# Nanobody design against a Sel1 repeat protein

## The starting design and how it sits

The target was a Sel1 repeat family protein from Pseudomonadota. Sel1 repeats are short helical motifs that stack into an extended, curved array.

Target sequence: MRLNAMRKKIPVTVDSANMKRTLIPAILVFLTALNLHAGTPEGLAAAERGDYKTAFSEFLEAAKHGDAEAAKNIGWMYQHGRGVKSNFSEAMKWYRIAAEAGNPIAQNNLGHMLKAGYGGTRNPTEAMKWFEKSVAQNYPEAKANIGLMFCNGEGVERNFETCAKWLRKAADDGVAQAQFSLAVLYIGGAGVAKNESEAKKWAEKAAAQGHAEARTWLRIMSDTKSRGQNP

The binder was a nanobody of 116 residues.

Starting design: EVQLQASGGGLVQAGGSLRLSCAASRSSFSIIWTGWYRQAPGKQRELVASIFLNGDTNYPDSVKGRFAISRDNAENTVYLQMNSLKPEDTAVYYCNTLFSNFRFFWGQGTQVTVSS

This is the structural model for those sequences.
Amino acid sequence: MRLNAMRKKIPVTVDSANMKRTLIPAILVFLTALNLHAGTPEGLAAAERGDYKTAFSEFLEAAKHGDAEAAKNIGWMYQHGRGVKSNFSEAMKWYRIAAEAGNPIAQNNLGHMLKAGYGGTRNPTEAMKWFEKSVAQNYPEAKANIGLMFCNGEGVERNFETCAKWLRKAADDGVAQAQFSLAVLYIGGAGVAKNESEAKKWAEKAAAQGHAEARTWLRIMSDTKSRGQNP
Amino acid sequence: EVQLQASGGGLVQAGGSLRLSCAASRSSFSIIWTGWYRQAPGKQRELVASIFLNGDTNYPDSVKGRFAISRDNAENTVYLQMNSLKPEDTAVYYCNTLFSNFRFFWGQGTQVTVSS
């Protein structure tokens, strides 16, 4: 495990689109105190100081010697334009190198890019395969991504029950997006029996982690109930 | 990305009716929840109707019995039927929709003006 704890904390795994191209709030990425493999410590130290050009050079050298964590970091830097100009095609290329070398974060991020068509042609079938490899290494965000593919019928036949089962696994692991998505399924009774108490519990857990949609949803639900709603 | 089109506003005399629509275009995502909001000049935006995927609806007392929200899953569209309109219903009306990707999107506002 890299030991890149800051990347594990970022909910980019269920929505990793470049912030310049979406309305999704910027994911704050901080490269401090990272649990990295040998061969990347110099790059991480530079990134911690804000010297992203040096960080990129160090990661590139480590990646040339087979460091999958460094390759994943390069992919992330291209995706977000840190130390280099943003380039989704390069980001996907480097994530694929890291993913094939077994990096679970890169496997998940490659899956997300393939599902969305960032850096290439959209390919949800291949995305599912990469998410499954990431799940095999117990990466929680990949569980949420699989669940959402079933909720939306992306590369698989839509199935809310299967969606709910995957989202529950990710929600139990603390993935805020999965917690909010599961809450909405409980309100609607999609794939699970309708249960407003469960929905509130999960939405509150997501909101406590700063999940913006969960906070909006809780406010909507509170306003609706306080107005004595009957059609 | 998902686009929402809110339409159906206009000028109507008190006691009249209007039907607003909020249509999602070019979307592979289903509508989970839609809320209709209104904002009169100098006032805060307020929720006046909502409908959830299972058909549950909610209304504040100020419009209950006069407004009816409904959905057409085949057209991926949500409607707001407004009956017995009053001058105090004059506002810009907005739809806000939560899709099956679990993100909210706002439609553009549509003006409703109720003359006495």

Residues are numbered sequentially along each chain, not by an antibody scheme. These verdicts, like the structures behind them, were predicted by computation; nothing was measured.

In the starting model, the three binding loops covered a largely apolar patch of target helices. From CDR3, Leu98, Phe102 and Phe104 met target residues including Phe180, Val184 and Trp217, while Ser100 hydrogen-bonded to target Asn152. From CDR1, Ile32 touched target Val184, Trp33 lay against target Trp217 and Ile220, and Phe29 sat by Asn152. In CDR2, Phe52 reached target Val184, Ile187, Gly188 and Trp217, Asp56 formed a salt bridge with target Lys194, and Asn58 sat at the edge beside target Gln229. Each step below changed the parent, meaning the best design so far.

## CDR1, the CDR2 edge and the tip of CDR3

**Step 1.** Incorporating F29L + N58F + F102P was predicted to boost affinity, so this variant became the parent. Leu29 kept the contact with target Asn152. Phe58 held on to Gln229 and added Thr224, while Pro102 gave up Leu148 but kept Phe180, Ser181 and Val184. The larger, apolar Phe58 may have helped by covering more of the edge, but the three changes were not separated.

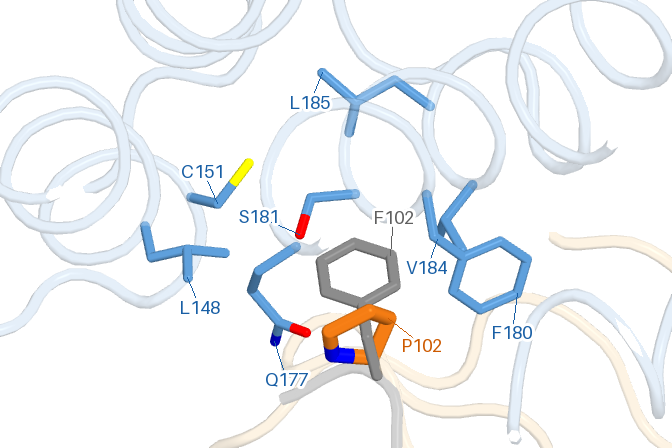
Close-up of F102P, with the old side chain in gray, the new one in orange and target residues in blue, including Phe180, Ser181 and Val184. The close-ups each come from a single predicted structure, whose polar contacts are dashed; only those that persist from model to model count as bonds in the text.

**Step 2.** Binding with F58D + P102M was predicted to worsen, and the parent stayed. Asp58 kept Thr224 but lost Gln229, and Met102 lost Val184. Elsewhere, Leu29 let go of Asn152, and Ile32 let go of both Val184 and Ile187. A likely reason is that a charged Asp covers an edge less well than an aromatic ring, though Met102 may share the blame.

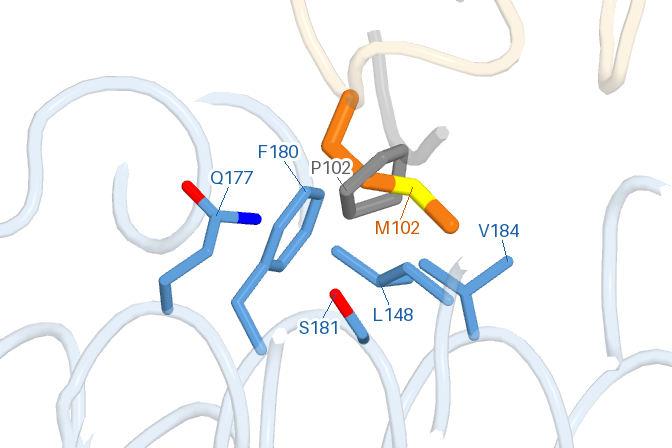
Close-up of P102M, with target residues Phe180, Ser181 and Val184 among those drawn.

**Step 3.** The log entry for I32S + F58N + R103N read: predicted to be far looser than the parent, which was kept. In the parent, Ile32 lay against target Val184 and Ile187, Phe58 against Thr224 and Gln229, and Arg103 only grazed Glu213. The model gave no trustworthy placement for the variant, so its new contacts cannot be read. Swapping two apolar side chains for small polar ones probably cost apolar contact.

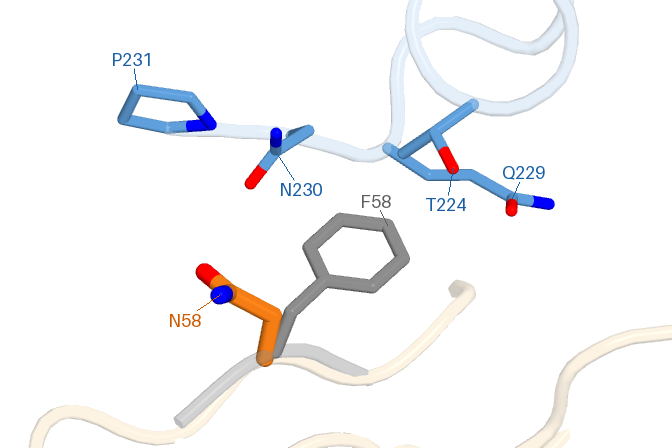
Close-up of F58N, with the variant laid onto the earlier design's pose, near target Thr224 and Gln229.

**Step 4.** The L29Y + D56N variant was predicted to bind far less strongly, and the parent stayed. Leu29 had touched target Asn152, and Asp56 had held its salt bridge with target Lys194. Asn carries no charge, so it could not keep that bridge, which is a plausible source of the loss. The variant's own placement was too uncertain to show what Tyr29 did.

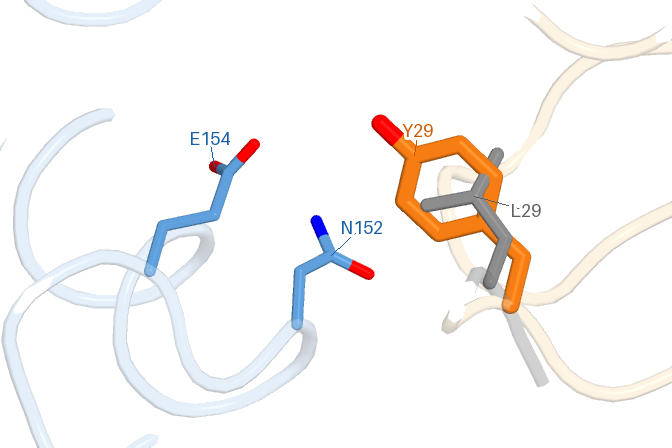
Close-up of L29Y, with target residues Asn152 and Glu154 drawn.

## The polar part of CDR3 and the center of CDR2

**Step 5.** S100G + N101K appeared, by prediction, to impair binding to the target severely, and the parent was kept. Ser100 had hydrogen-bonded to target Asn152, and Asn101 had made slight contact with Asn152 and Gln177. Gly has no side chain with which to replace the Ser hydroxyl, which may explain part of the drop. Lys101 also brought a positive charge, and with no dependable pose the two effects cannot be told apart.

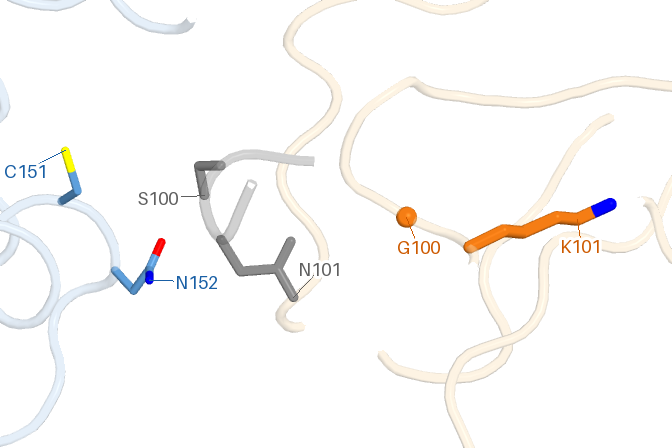
Close-up of S100G and N101K, with the variant laid onto the earlier design's pose, near target Cys151 and Asn152.

**Step 6.** Following F52I + F58W + R103L, the binder was predicted to bind the target far less tightly, so the parent stayed. The whole pose changed. Phe52 had touched target Ile187, Lys194 and Trp217; Ile52 met only Val184 and Ile187. Trp58 left the edge for Trp217 and Ile220, and Leu103 ended up loosely near Gln79 instead of Glu213. Ile is smaller than Phe and has no ring, which may have weakened the center, but no single change can be blamed.

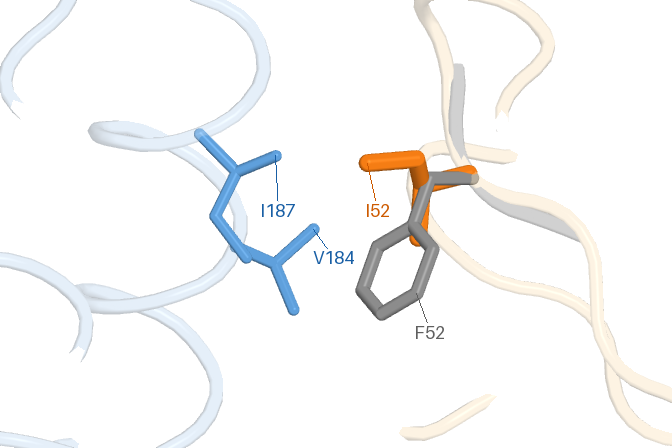
Close-up of F52I, with the old binder laid onto the new pose, near target Val184 and Ile187.

**Step 7.** Incorporating F104N was predicted to reduce affinity sharply, and the parent was retained. This was a single change, so the result belongs to position 104. Phe104 had rested against target Glu213, Thr216, Trp217 and Ile220. Asn104 found no lasting contact, and the binder moved to a different pose. A small polar side chain probably cannot replace an aromatic one beside Trp217 and Ile220.

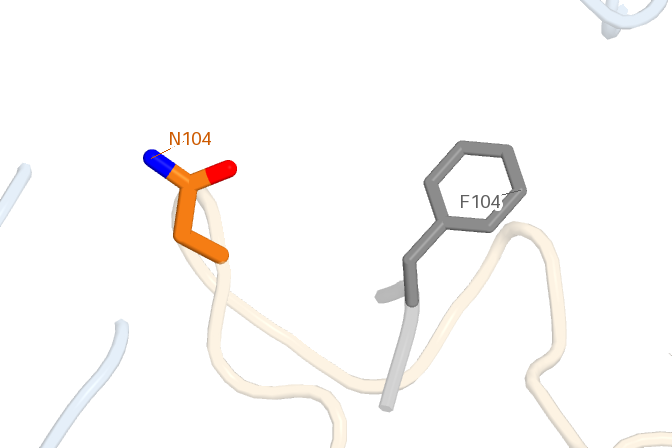
Close-up of F104N, with the old binder laid onto the new pose and no target residue close enough to be drawn.

## CDR1 beside Asn152 and Trp217

**Step 8.** Binding with L29Y alone was predicted to improve, and Tyr29 was carried forward into a new parent. The listed contact was the same before and after: residue 29 against target Asn152. Tyr is larger than Leu and has a hydroxyl, which may suit this polar neighbor better, but the contacts do not prove it. Set beside step 4, the result points to the loss of Asp56 as the more likely problem there.

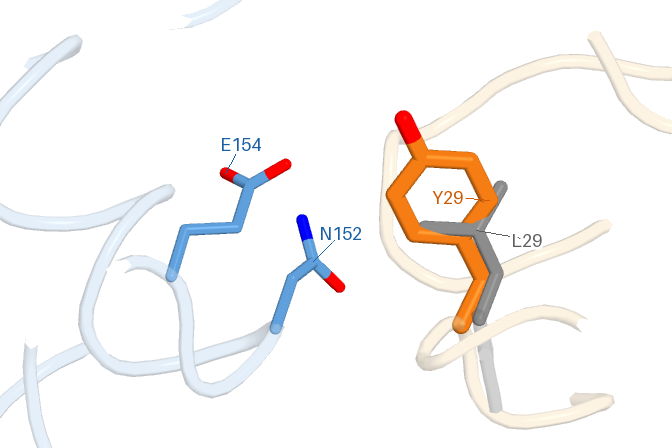
Close-up of L29Y made alone, with target residues Asn152 and Glu154 drawn.

**Step 9.** For W33F + N54E, the log recorded a variant predicted to be far looser than the parent, which was kept. Trp33 had covered target Trp217 and Ile220, and Asn54 had touched Lys194. Phe is smaller than Trp and may have left part of that surface uncovered. A negative Glu near Lys194 might have been expected to help, so charge there does not explain the drop. No reliable pose was available to settle it.

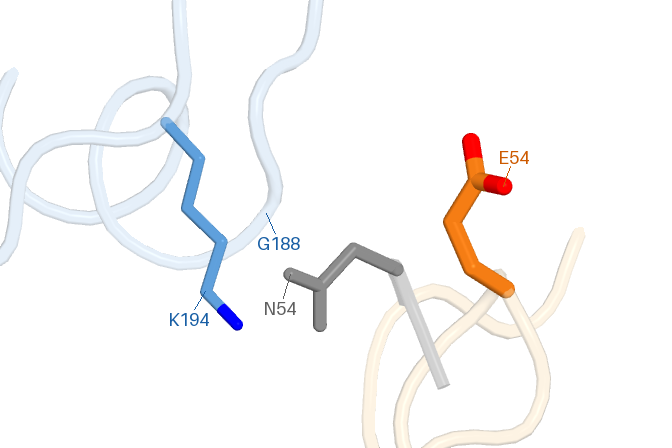
Close-up of N54E, with target residues Gly188 and Lys194 drawn.

## The center of CDR2 and the tip of CDR3

**Step 10.** The F52T + P102F variant was predicted to bind more strongly and became the parent. Thr52 gave up Ile187 and Trp217, kept Lys194 and gained Gly188. Phe102 exchanged the smaller footprint of Pro for a wide one across target Leu148, Cys151, Leu167, Ser181, Val184 and Leu185. The pose shifted, and Ile32 gained Phe160 and Ala190. The large apolar ring at 102 probably helped, though Thr52 came with it and may have contributed.

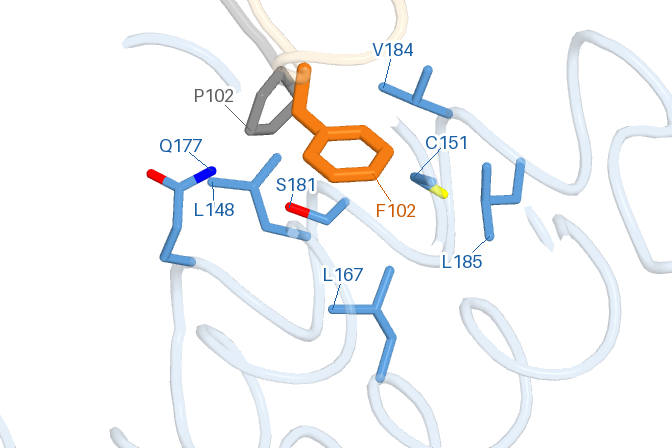
Close-up of P102F, with target residues Leu148, Cys151, Leu167, Ser181, Val184 and Leu185 among those drawn.

**Step 11.** T52F + L53G + N101G appeared, by prediction, to impair binding to the target severely, and the parent stayed. Phe52 returned to Ile187 and Trp217, and Asp56 regained its salt bridge with Lys194. Against that, Gly53 lost Leu53's contacts with target Phe160 and Ala190 and its backbone hydrogen bond with Gly188, and Ile32 also lost Phe160 and Ala190. Removing the Leu side chain probably hurt, but the changes came together.

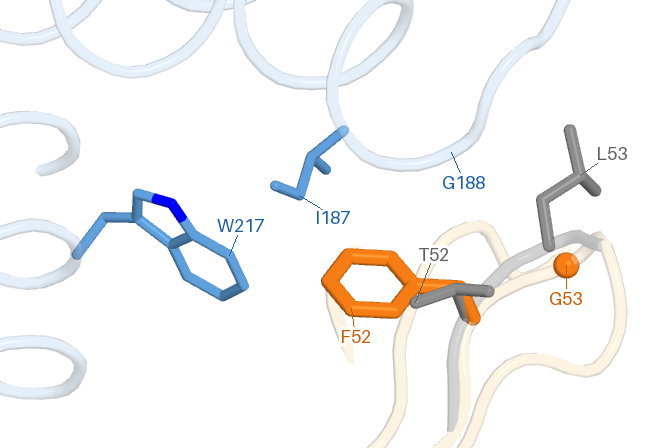
Close-up of T52F and L53G, with the old binder laid onto the new pose, near target Ile187, Gly188 and Trp217.

## The apolar core of CDR1 and CDR3

**Step 12.** Following I32V, the binder was predicted to bind the target far less tightly, and the parent was kept. Ile32 had touched target Phe160, Val184, Gly188 and Ala190; Val32 kept only Val184 and Gly188. Val is one carbon shorter, which likely explains the lost reach. The gain of an Arg103 contact with Glu213 did not make up for it, and so large a drop is more than the contacts readily explain.

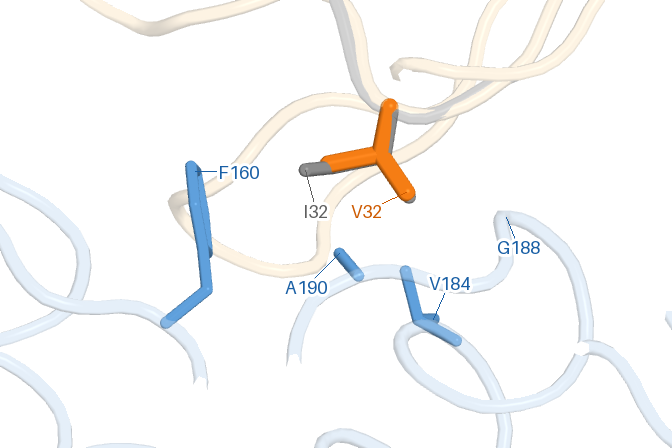
Close-up of I32V, with target residues Phe160, Val184, Gly188 and Ala190 drawn.

**Step 13.** Incorporating L98I was predicted to reduce affinity, and the parent stayed. Leu98 had touched target Val184, Ile187 and Trp217, while Ile98 kept only Val184. Trp33 also lost Trp217, and the backbone of Ser100 lost its hydrogen bond to Asn152. Ile and Leu are equally greasy and equal in size, so the difference probably lies in the shape of the side chain.

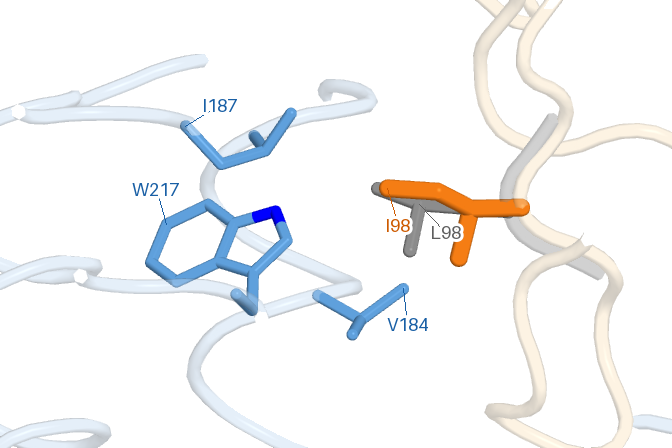
Close-up of L98I, with target residues Val184, Ile187 and Trp217 drawn.

**Step 14.** Binding with F58M + F102Y was predicted to worsen greatly, and the parent was kept. Phe58 had been lying against target Gly228 and Pro231, and Phe102 against the apolar group from Leu148 to Leu185. Tyr adds a hydroxyl that may be unwelcome in such greasy surroundings, while Met58 loses the ring. With no dependable pose, neither can be singled out.

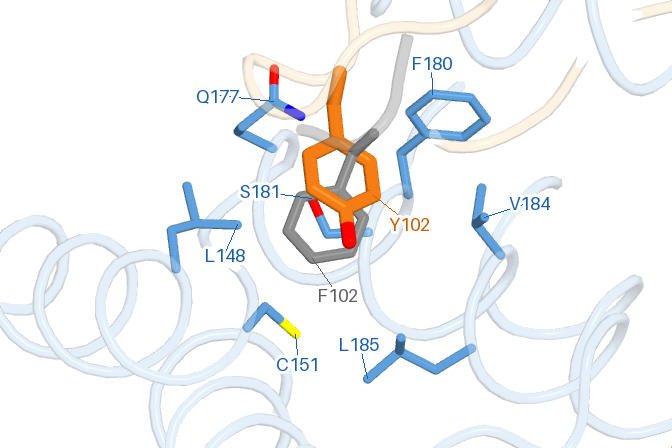
Close-up of F102Y, with target residues Leu148, Cys151, Ser181, Val184 and Leu185 among those drawn.

## The finished design

The best design was therefore the parent from step 10, which differs from the start by F29Y + F52T + N58F. It was predicted to bind far better than the starting design, with a confidently modelled interface.

Final design: EVQLQASGGGLVQAGGSLRLSCAASRSSYSIIWTGWYRQAPGKQRELVASITLNGDTFYPDSVKGRFAISRDNAENTVYLQMNSLKPEDTAVYYCNTLFSNFRFFWGQGTQVTVSS

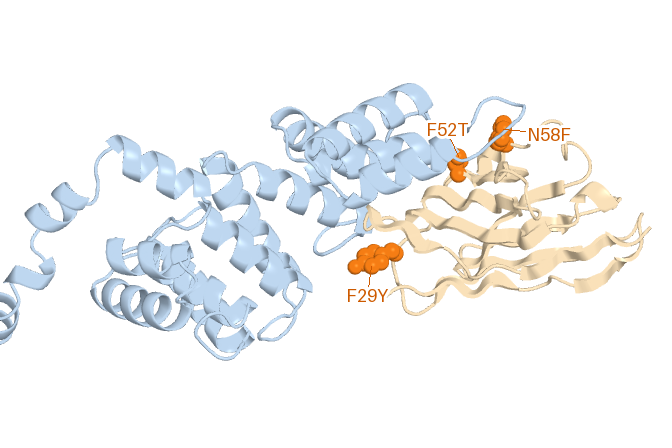
The whole final complex, with the target in pale blue, the binder in pale orange and the side chains that differ from the start as orange spheres.

## What this target wants from a binder

The predictions favor a greasy, well-filled center. Position 104 needs a large aromatic: Phe104 lies against target Trp217 and Ile220, and Asn failed there on its own. Positions 32 and 98 are exacting, favoring Ile and Leu respectively; even Val at 32 and Ile at 98 were predicted to cost affinity. Phe suits 102 in the final pose, although Pro served in an earlier one, and Met and Tyr fared poorly only in company with changes at 58. Trp33 is best kept, with the caution that its one replacement was paired with N54E.

At the edge, Phe58 was present in every improved design, while Asp, Asn, Trp and Met all appeared in losing combinations. Tyr is favored at 29, beside target Asn152. Thr52 works alongside Phe102, but its own share is unproven.

Polar contacts deserve care too. Ser100 bonds with Asn152, and Arg103 forms a salt bridge with Glu213 in the final model. Asp56 seemed to matter in the earlier pose, though its bridge to Lys194 is absent from the final one. What to avoid, on these predictions, is trimming or polarizing the apolar core, and stripping the side chains from Leu53 or Ser100, with the reminder that those two were tested only alongside other changes.